The target was an NTP transferase domain-containing protein from Actinomycetota.

Target sequence: MQVGLILAAGSGSRMGRPKATIEINGERLVDRAVSIFHEAGIKNVYVVLGAWQGSVPDAHVVNNPDWESGMGSSLITGLKSISENPENSEVVISLVDLPGMTAAAIRKISEAPQEIVVGQFAGKPGHPVKFARKHWQPIIESTSGDAGARNYLKWRDDVFLIELRDLATGNDVDTQADLDSFSGQI

Starting binder sequence: MKLTKEELYEKIKRIIRTAAYYEGKDVEEIVEVMEKVFEKFTKRKKGEVKDGLYSEELFKELKKELKEAAEKLK

Predicted structure:
């Protein structure tokens, strides 16, 4: 079975509030991210929280107390949690702070037959990313700090890149100006 | 598993571009290094190529040499 994994543990220090709780048109970024996975046909979604420890009723919440050490700890925590269910065979990973992400982009990554699939935007690798289960433990073992999965991904010859620029934007929201710019475009 | 010279080039170019991006290195600079390594490698290994096809072993050797050369940049 495919599962979704949303990394949402950050404090949003430049925004002054946890990014998961930031709203666009009255909807929290975390709820938007879960909804996009559901629209893409991914029924079971895990959300890794950290700085903010609230409710996400349409997802499996996983709390990461080590979120301050970097995104790597959240990725590790999420992968360990999804690993506990032996029926989980593939994961599609995204970030909470990508307001331009779409169900079409998630679906294109999820439906690709390859074991490792990485979304890119104008040639720049980003999210979503899909990993078959066999890769989860090696990612856990190679991940540290803020690197995420990139230490595992670089120099591999079995990474399939999919251009997503026609389906989504991959820009994150890091400041109030970023949020204002995105809201104005929608 | 067996690649023409052109297929080998395109496969290695794809790998080096993504590696450069993940390491924060200049893609154009690292591609130039890749092309020099590729040229020297294919000339040196000419006698090990059968029917114009590069083996998986030769691909792995080339990737190792490229990785070493890329690590010396900056």
């Amino acid at each position: 079975m495919q599962v979704g994994l949303i990394l949402a543990a950050g404090s949003g220090s430049r925004m002054g509030r946890p990014k998961a709780t930031i709203e666009i048109n009255g909807e929290r970024l975390v709820d938007r991210a879960v909804s996009i996975f559901h629209e893409a046909g991914i029924k079971n979604v895990y959300v890794v929280l950290g700085a903010w420890q609230g409710s996400v009723p349409d997802a499996h919440v996983v709390n990461n107390p080590d979120w301050e050490s970097g995104m790597g700890s959240s990725l590790i925590t999420g992968l360990k949690s999804i690993s506990e269910n032996p029926e989980n065979s593939e994961v599609v990973i995204s970030l909470v702070d990508l307001p331009g992400m779409t169900a079409a982009a998630i679906r294109k990554i999820s439906e690709a037959p390859q074991e490792i699939v990485v979304g890119q935007f104008a040639g720049k690798p980003g999210h979503p990313v899909k990993f078959a289960r066999k890769h989860w433990q090696p990612i856990i073992e190679s991940t540290s700090g803020d690197a995420g999965a990139r230490n595992y991904l670089k120099w591999r010859d079995d990474v399939f890149l999919i251009e997503l620029r026609d389906l989504a934007t991959g820009n994150d929201v890091d400041t109030q100006a970023d949020l204002d710019s995105f809201s104005g475009q929608i | 598993m067996k690649l023409t010279k052109e297929e080998l080039y395109e496969k290695i170019k794809r790998i080096i571009r993504t590696a450069a991006y993940y390491e924060g290195k200049d893609v154009e600079e690292i591609v130039e290094v890749m092309e020099k390594v590729f040229e020297k490698f294919t000339k040196r290994k000419k006698g090990e190529v059968k029917d114009g096809l590069y083996s998986e072993e030769l691909f792995k050797e080339l990737k190792k040499e490229l990785k070493e050369a890329a690590e010396k940049l900056k």

All structures and binding outcomes described here were predicted by computation, and none was measured.

The first design carried A19R in helix 1 of the binder, and the predicted effect was negative. A19 had rested against target W155, whereas the arginine variant could not be placed reliably on the target. A long, charged side chain probably did not fit where a methyl group had met the indole ring. The starting sequence remained the working design.

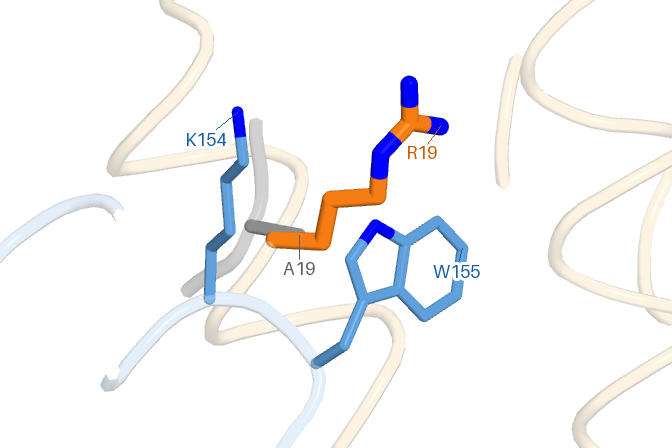
A19R beside target K154 and W155, with the old side chain in gray, the new one in orange and target residues in blue. These views use one predicted model apiece and draw its polar contacts as dashes; the discussion ignores those that don't recur across predictions.

I15F, also in helix 1, was inferior by the score. The isoleucine had packed against target W155 and D157, and no dependable complex was obtained with phenylalanine. Both side chains are hydrophobic, so the difficulty may have been the size and rigidity of the ring. I15 was retained.

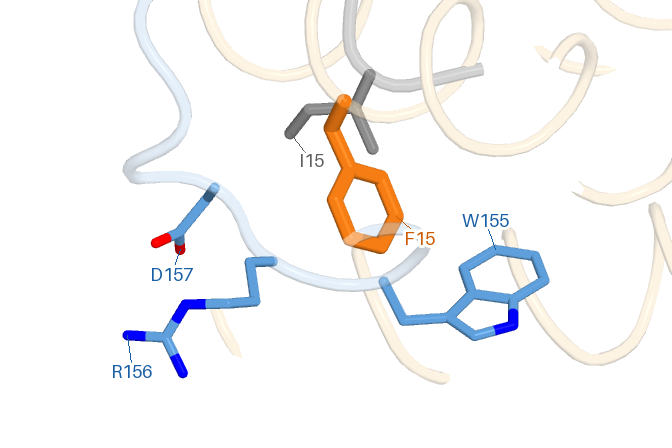
I15F with target W155, R156 and D157.

The helix 2 substitution T42V was about level with the working design and was not adopted. Neither threonine nor valine made a consistent contact with the target, so exchanging a hydroxyl for a methyl group presumably mattered little to the interface.

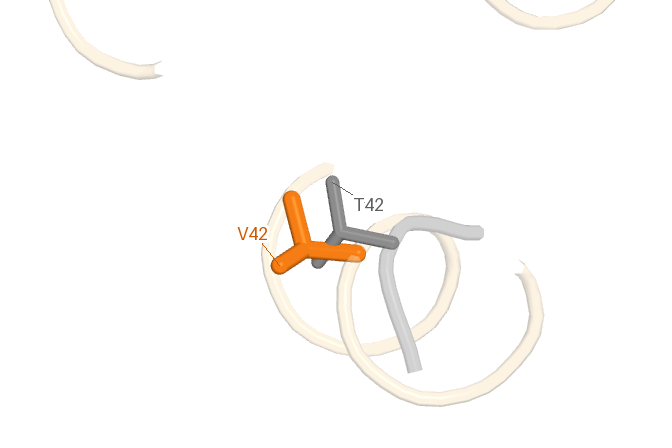
T42V, with no target residue near enough to be drawn.

T18N in helix 1 was expected to hurt binding and was set aside. T18 had only grazed target L161, yet asparagine left the binder's placement uncertain. So slight a contact did not explain the result, although asparagine's generally poor fit in helices may have contributed.

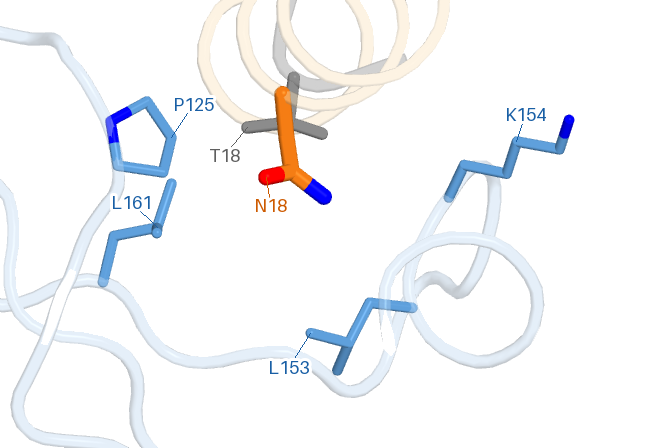
T18N among target P125, L153, K154 and L161.

For I15G, the predicted effect was negative, and isoleucine stayed. Glycine removed the side chain that had met target W155 and D157, and no reliable binding arrangement emerged. It may also have made helix 1 more flexible. Together with I15F, this suggested that the position needed a nonpolar side chain of intermediate size.

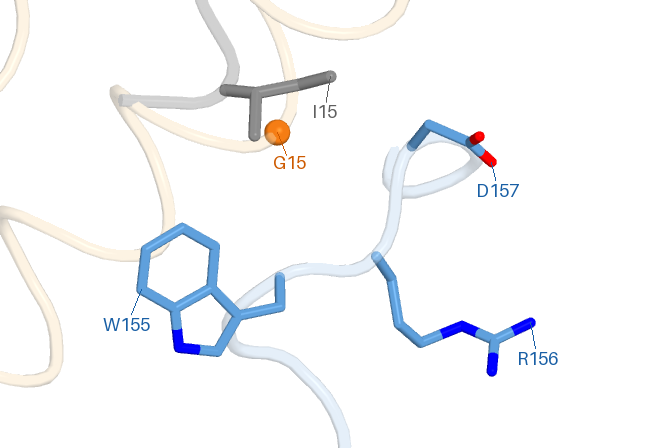
I15G near target W155, R156 and D157.

Y21W in helix 1 had an essentially neutral predicted effect. Like tyrosine, tryptophan lay against target K124 and P125, and it added a hydrogen bond to the P125 backbone. Elsewhere, binder L66 came to pack against target W155. Either aromatic ring appeared adequate to cover the proline and its neighbor, and the working design kept Y21.

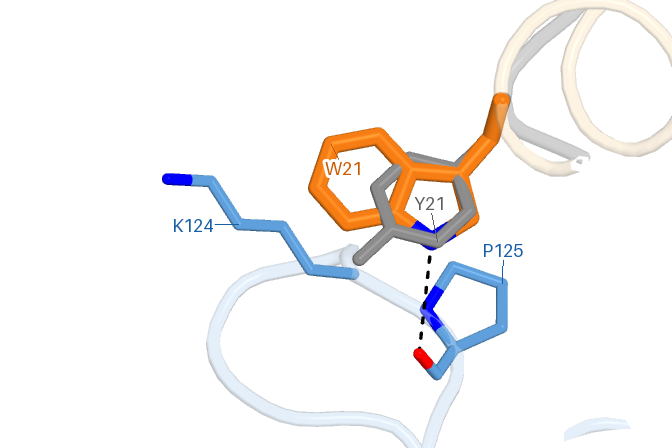
Y21W alongside target K124 and P125.

In helix 3, K67M was expected neither to help nor to hurt. Methionine preserved the lysine's packing against target W155, while binder K11 gained contact with target D157 and binder L66 with target W155. The result suggested that K67 acted through its flexible hydrocarbon stem, which methionine could mimic, more than through its charge. The substitution was not carried forward.

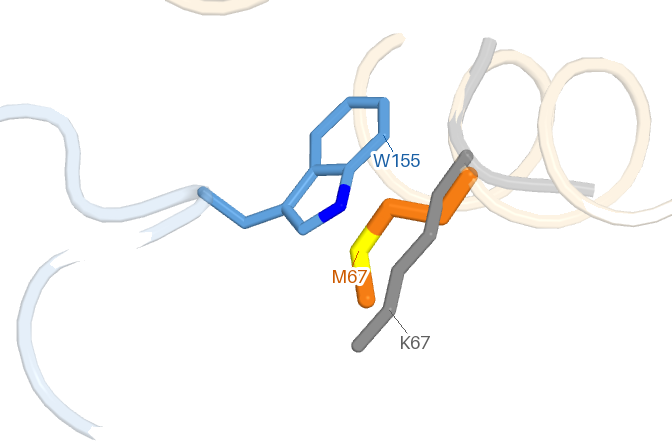
K67M next to target W155.

The design with K63I, in the same helix, was comparable to the working design by the score. K63 had formed a hydrogen bond to the backbone of target W155 and a salt bridge with target D157. Isoleucine made no lasting target contact, although binder L66 again settled against target W155. The polar interactions may have been worth little, as is common near solvent, or the added packing may have offset their loss. K63I was not adopted.

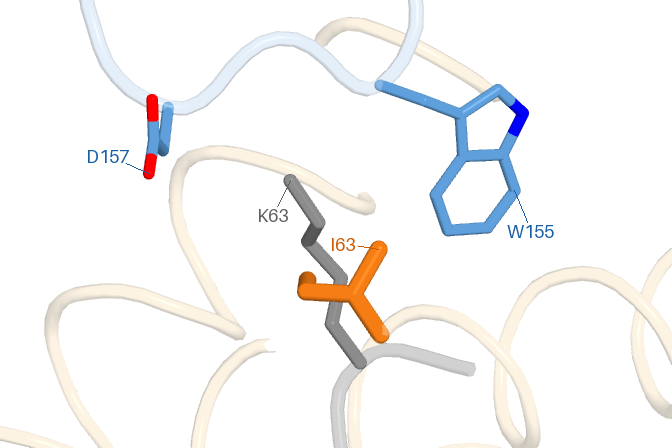
K63I with target W155 and D157.

T18Y was inferior by the score and was discarded. Where threonine had lightly touched target L161, tyrosine gave a complex too uncertain to interpret. Since asparagine had also ranked lower, the compact, branched shape of threonine may have suited this part of helix 1.

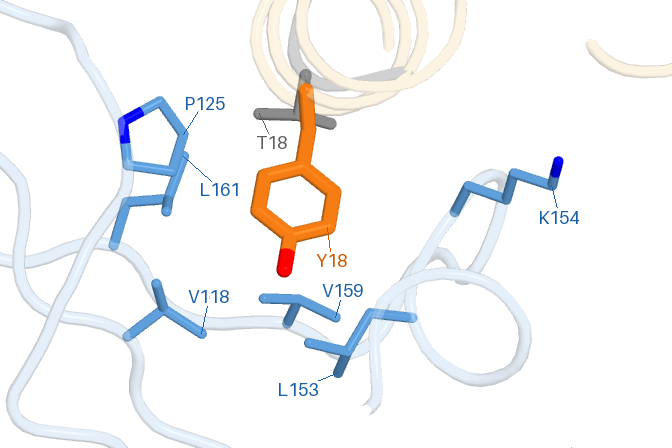
T18Y among target V118, P125, L153, K154, V159 and L161.

L66A in helix 3 had a positive predicted effect and entered the working design. Leucine and alanine both made only marginal contact with target W155, so the contacts did not account for the gain. One possibility was that a smaller residue, well suited to a helix, let its neighbors fit more comfortably around the indole ring.

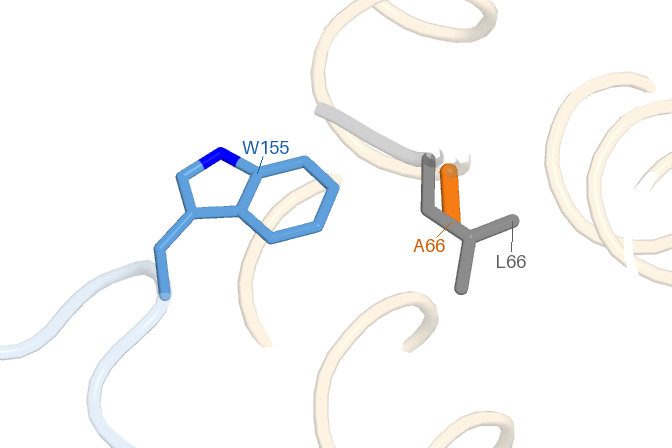
L66A beside target W155.

On the L66A background, K67F was expected to hurt considerably. The lysine had lain against target W155, but with phenylalanine the binder had no well-defined position on the target. Flexible methionine had been tolerated earlier, which pointed to the rigid, bulky ring as a likelier cause than the loss of charge. K67 was kept.

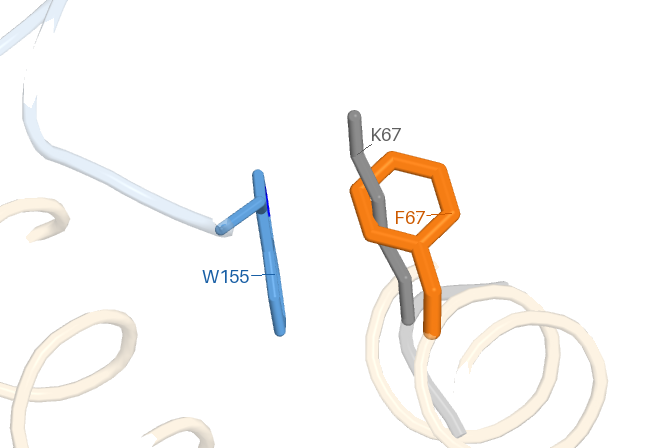
K67F next to target W155.

I16V in helix 1 was far superior by the score, and it joined L66A in the working design. Both isoleucine and valine packed against target W155, so no change of partner explained the large effect. Valine has the same branched, hydrophobic character with one carbon fewer, and it may have relieved crowding around the tryptophan.

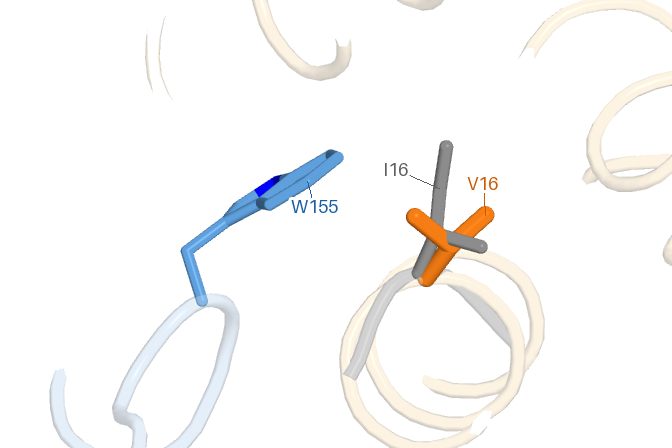
I16V with target W155.

The predicted effect of F59D in helix 3 was strongly negative. F59 had leaned on target D157, and the aspartate variant yielded no trustworthy complex. The substitution removed a broad packing surface and would have brought a negative charge near the target's own carboxylate, either of which could have been responsible. The working design retained F59.

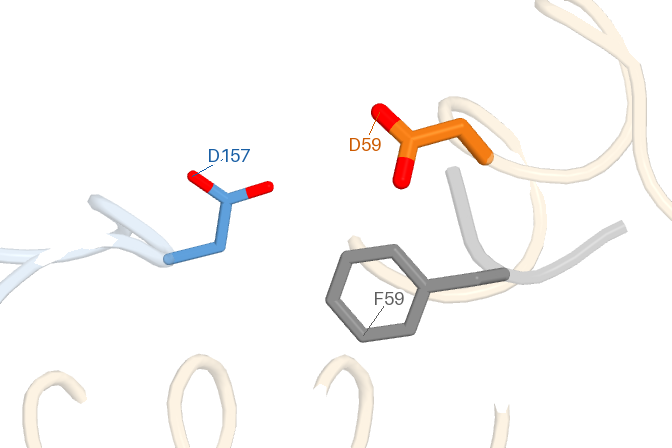
F59D near target D157.

K63L was expected to help and was added to L66A and I16V. In the working design, K63 had still been hydrogen-bonded to the backbone of target W155 but no longer formed the salt bridge with target D157. Leucine exchanged that hydrogen bond for packing against the tryptophan. Isoleucine had made no such contact, perhaps because it branches closer to the backbone, although the two substitutions were tested on different backgrounds.

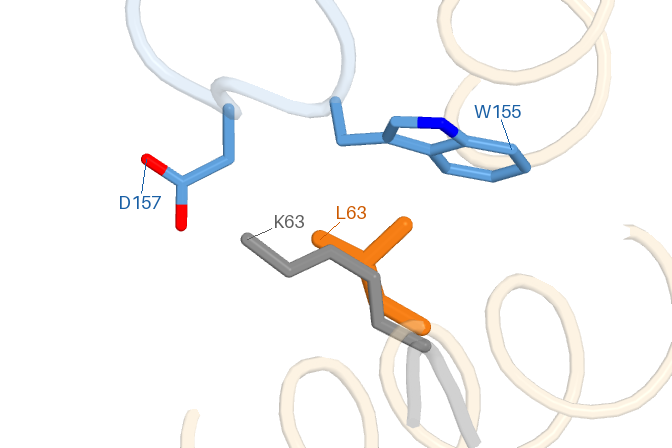
K63L alongside target W155 and D157.

K67F was tested again, now with V16 and L63 present in the binder, and was far inferior by the score. This time phenylalanine was modelled against target W155, just as lysine had been, so the contacts alone did not explain the loss. Touching the tryptophan was apparently not enough, and a stiff ring may have disturbed the fit of the surrounding side chains. Lysine again stayed.

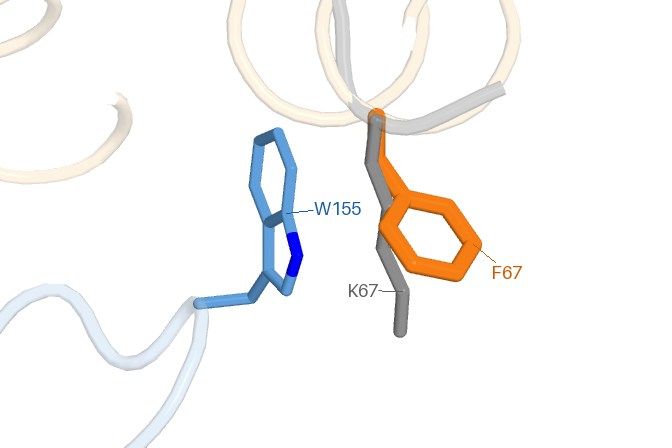
K67F beside target W155.

With K11N in helix 1, the predicted effect was negligible, and the working design was unchanged. K11 had only brushed target D157, and asparagine had no persistent partner on the target. Despite their opposite charges, the lysine and aspartate seemed to have contributed little as a pair.

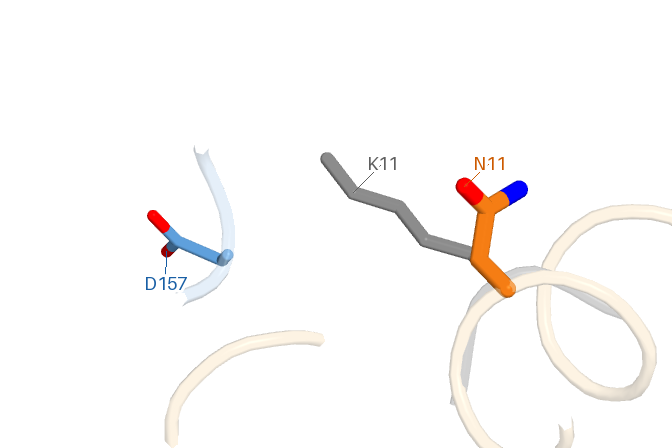
K11N near target D157.

I30Y in helix 2 had a positive predicted effect and was kept. Isoleucine had made no regular contact with the target, whereas the longer tyrosine reached target W155. Binder T18 also gained packing against target P125. The aromatic side chain probably helped by bringing helix 2 into the group of residues around the tryptophan, though its direct contact could not be separated from the change at T18.

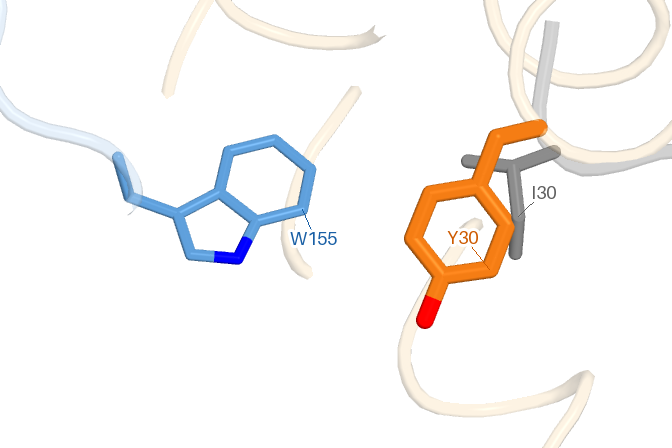
I30Y with target W155.

The highest-ranked design combined I16V, I30Y, K63L and L66A. It was far superior to the starting sequence by the score, and its interface was predicted with confidence.

Final binder sequence: MKLTKEELYEKIKRIVRTAAYYEGKDVEEYVEVMEKVFEKFTKRKKGEVKDGLYSEELFKELLKEAKEAAEKLK

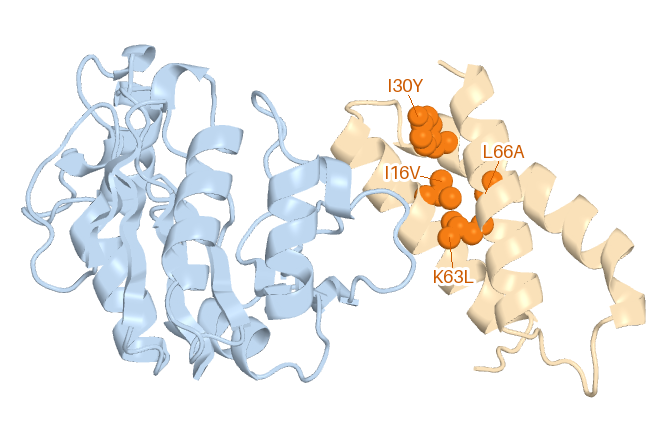
The whole final complex, with the target in pale blue, the binder in pale orange and the side chains that differ from the start as orange spheres.

Overall, the predictions favored a binder that surrounded the target's loop residue W155 with closely fitted, largely nonpolar surfaces. These came from I15, V16 and A19 in helix 1, Y30 in helix 2, and L63, K67 and A70 in helix 3. Size and shape appeared to matter at each position tested. The preferred residues were a medium aliphatic one at 15, the shorter valine at 16, alanine at 19 and at nearby 66, a far-reaching aromatic at 30, leucine at 63, and a flexible chain such as lysine or methionine at 67.

Around this center, the favored binder placed an aromatic residue at 21, either tyrosine or tryptophan, against target K124 and P125. It also kept T18 against target P125 and F59 against target D157. Other binder residues made contacts in the final model but were never varied: R14 met target L161, Y22 covered target P125, R150, L153 and K154, and E23 formed a salt bridge with target K154 and a hydrogen bond with target W155.

The predictions disfavored phenylalanine at binder positions 15 and 67, glycine at 15, arginine at 19, asparagine or tyrosine at 18, and aspartate at 59. Adding a hydrogen bond at 21 or giving up the polar contacts at 63 for isoleucine made little difference, which suggested that predicted binding depended more on an uncrowded fit around target W155 than on these polar interactions.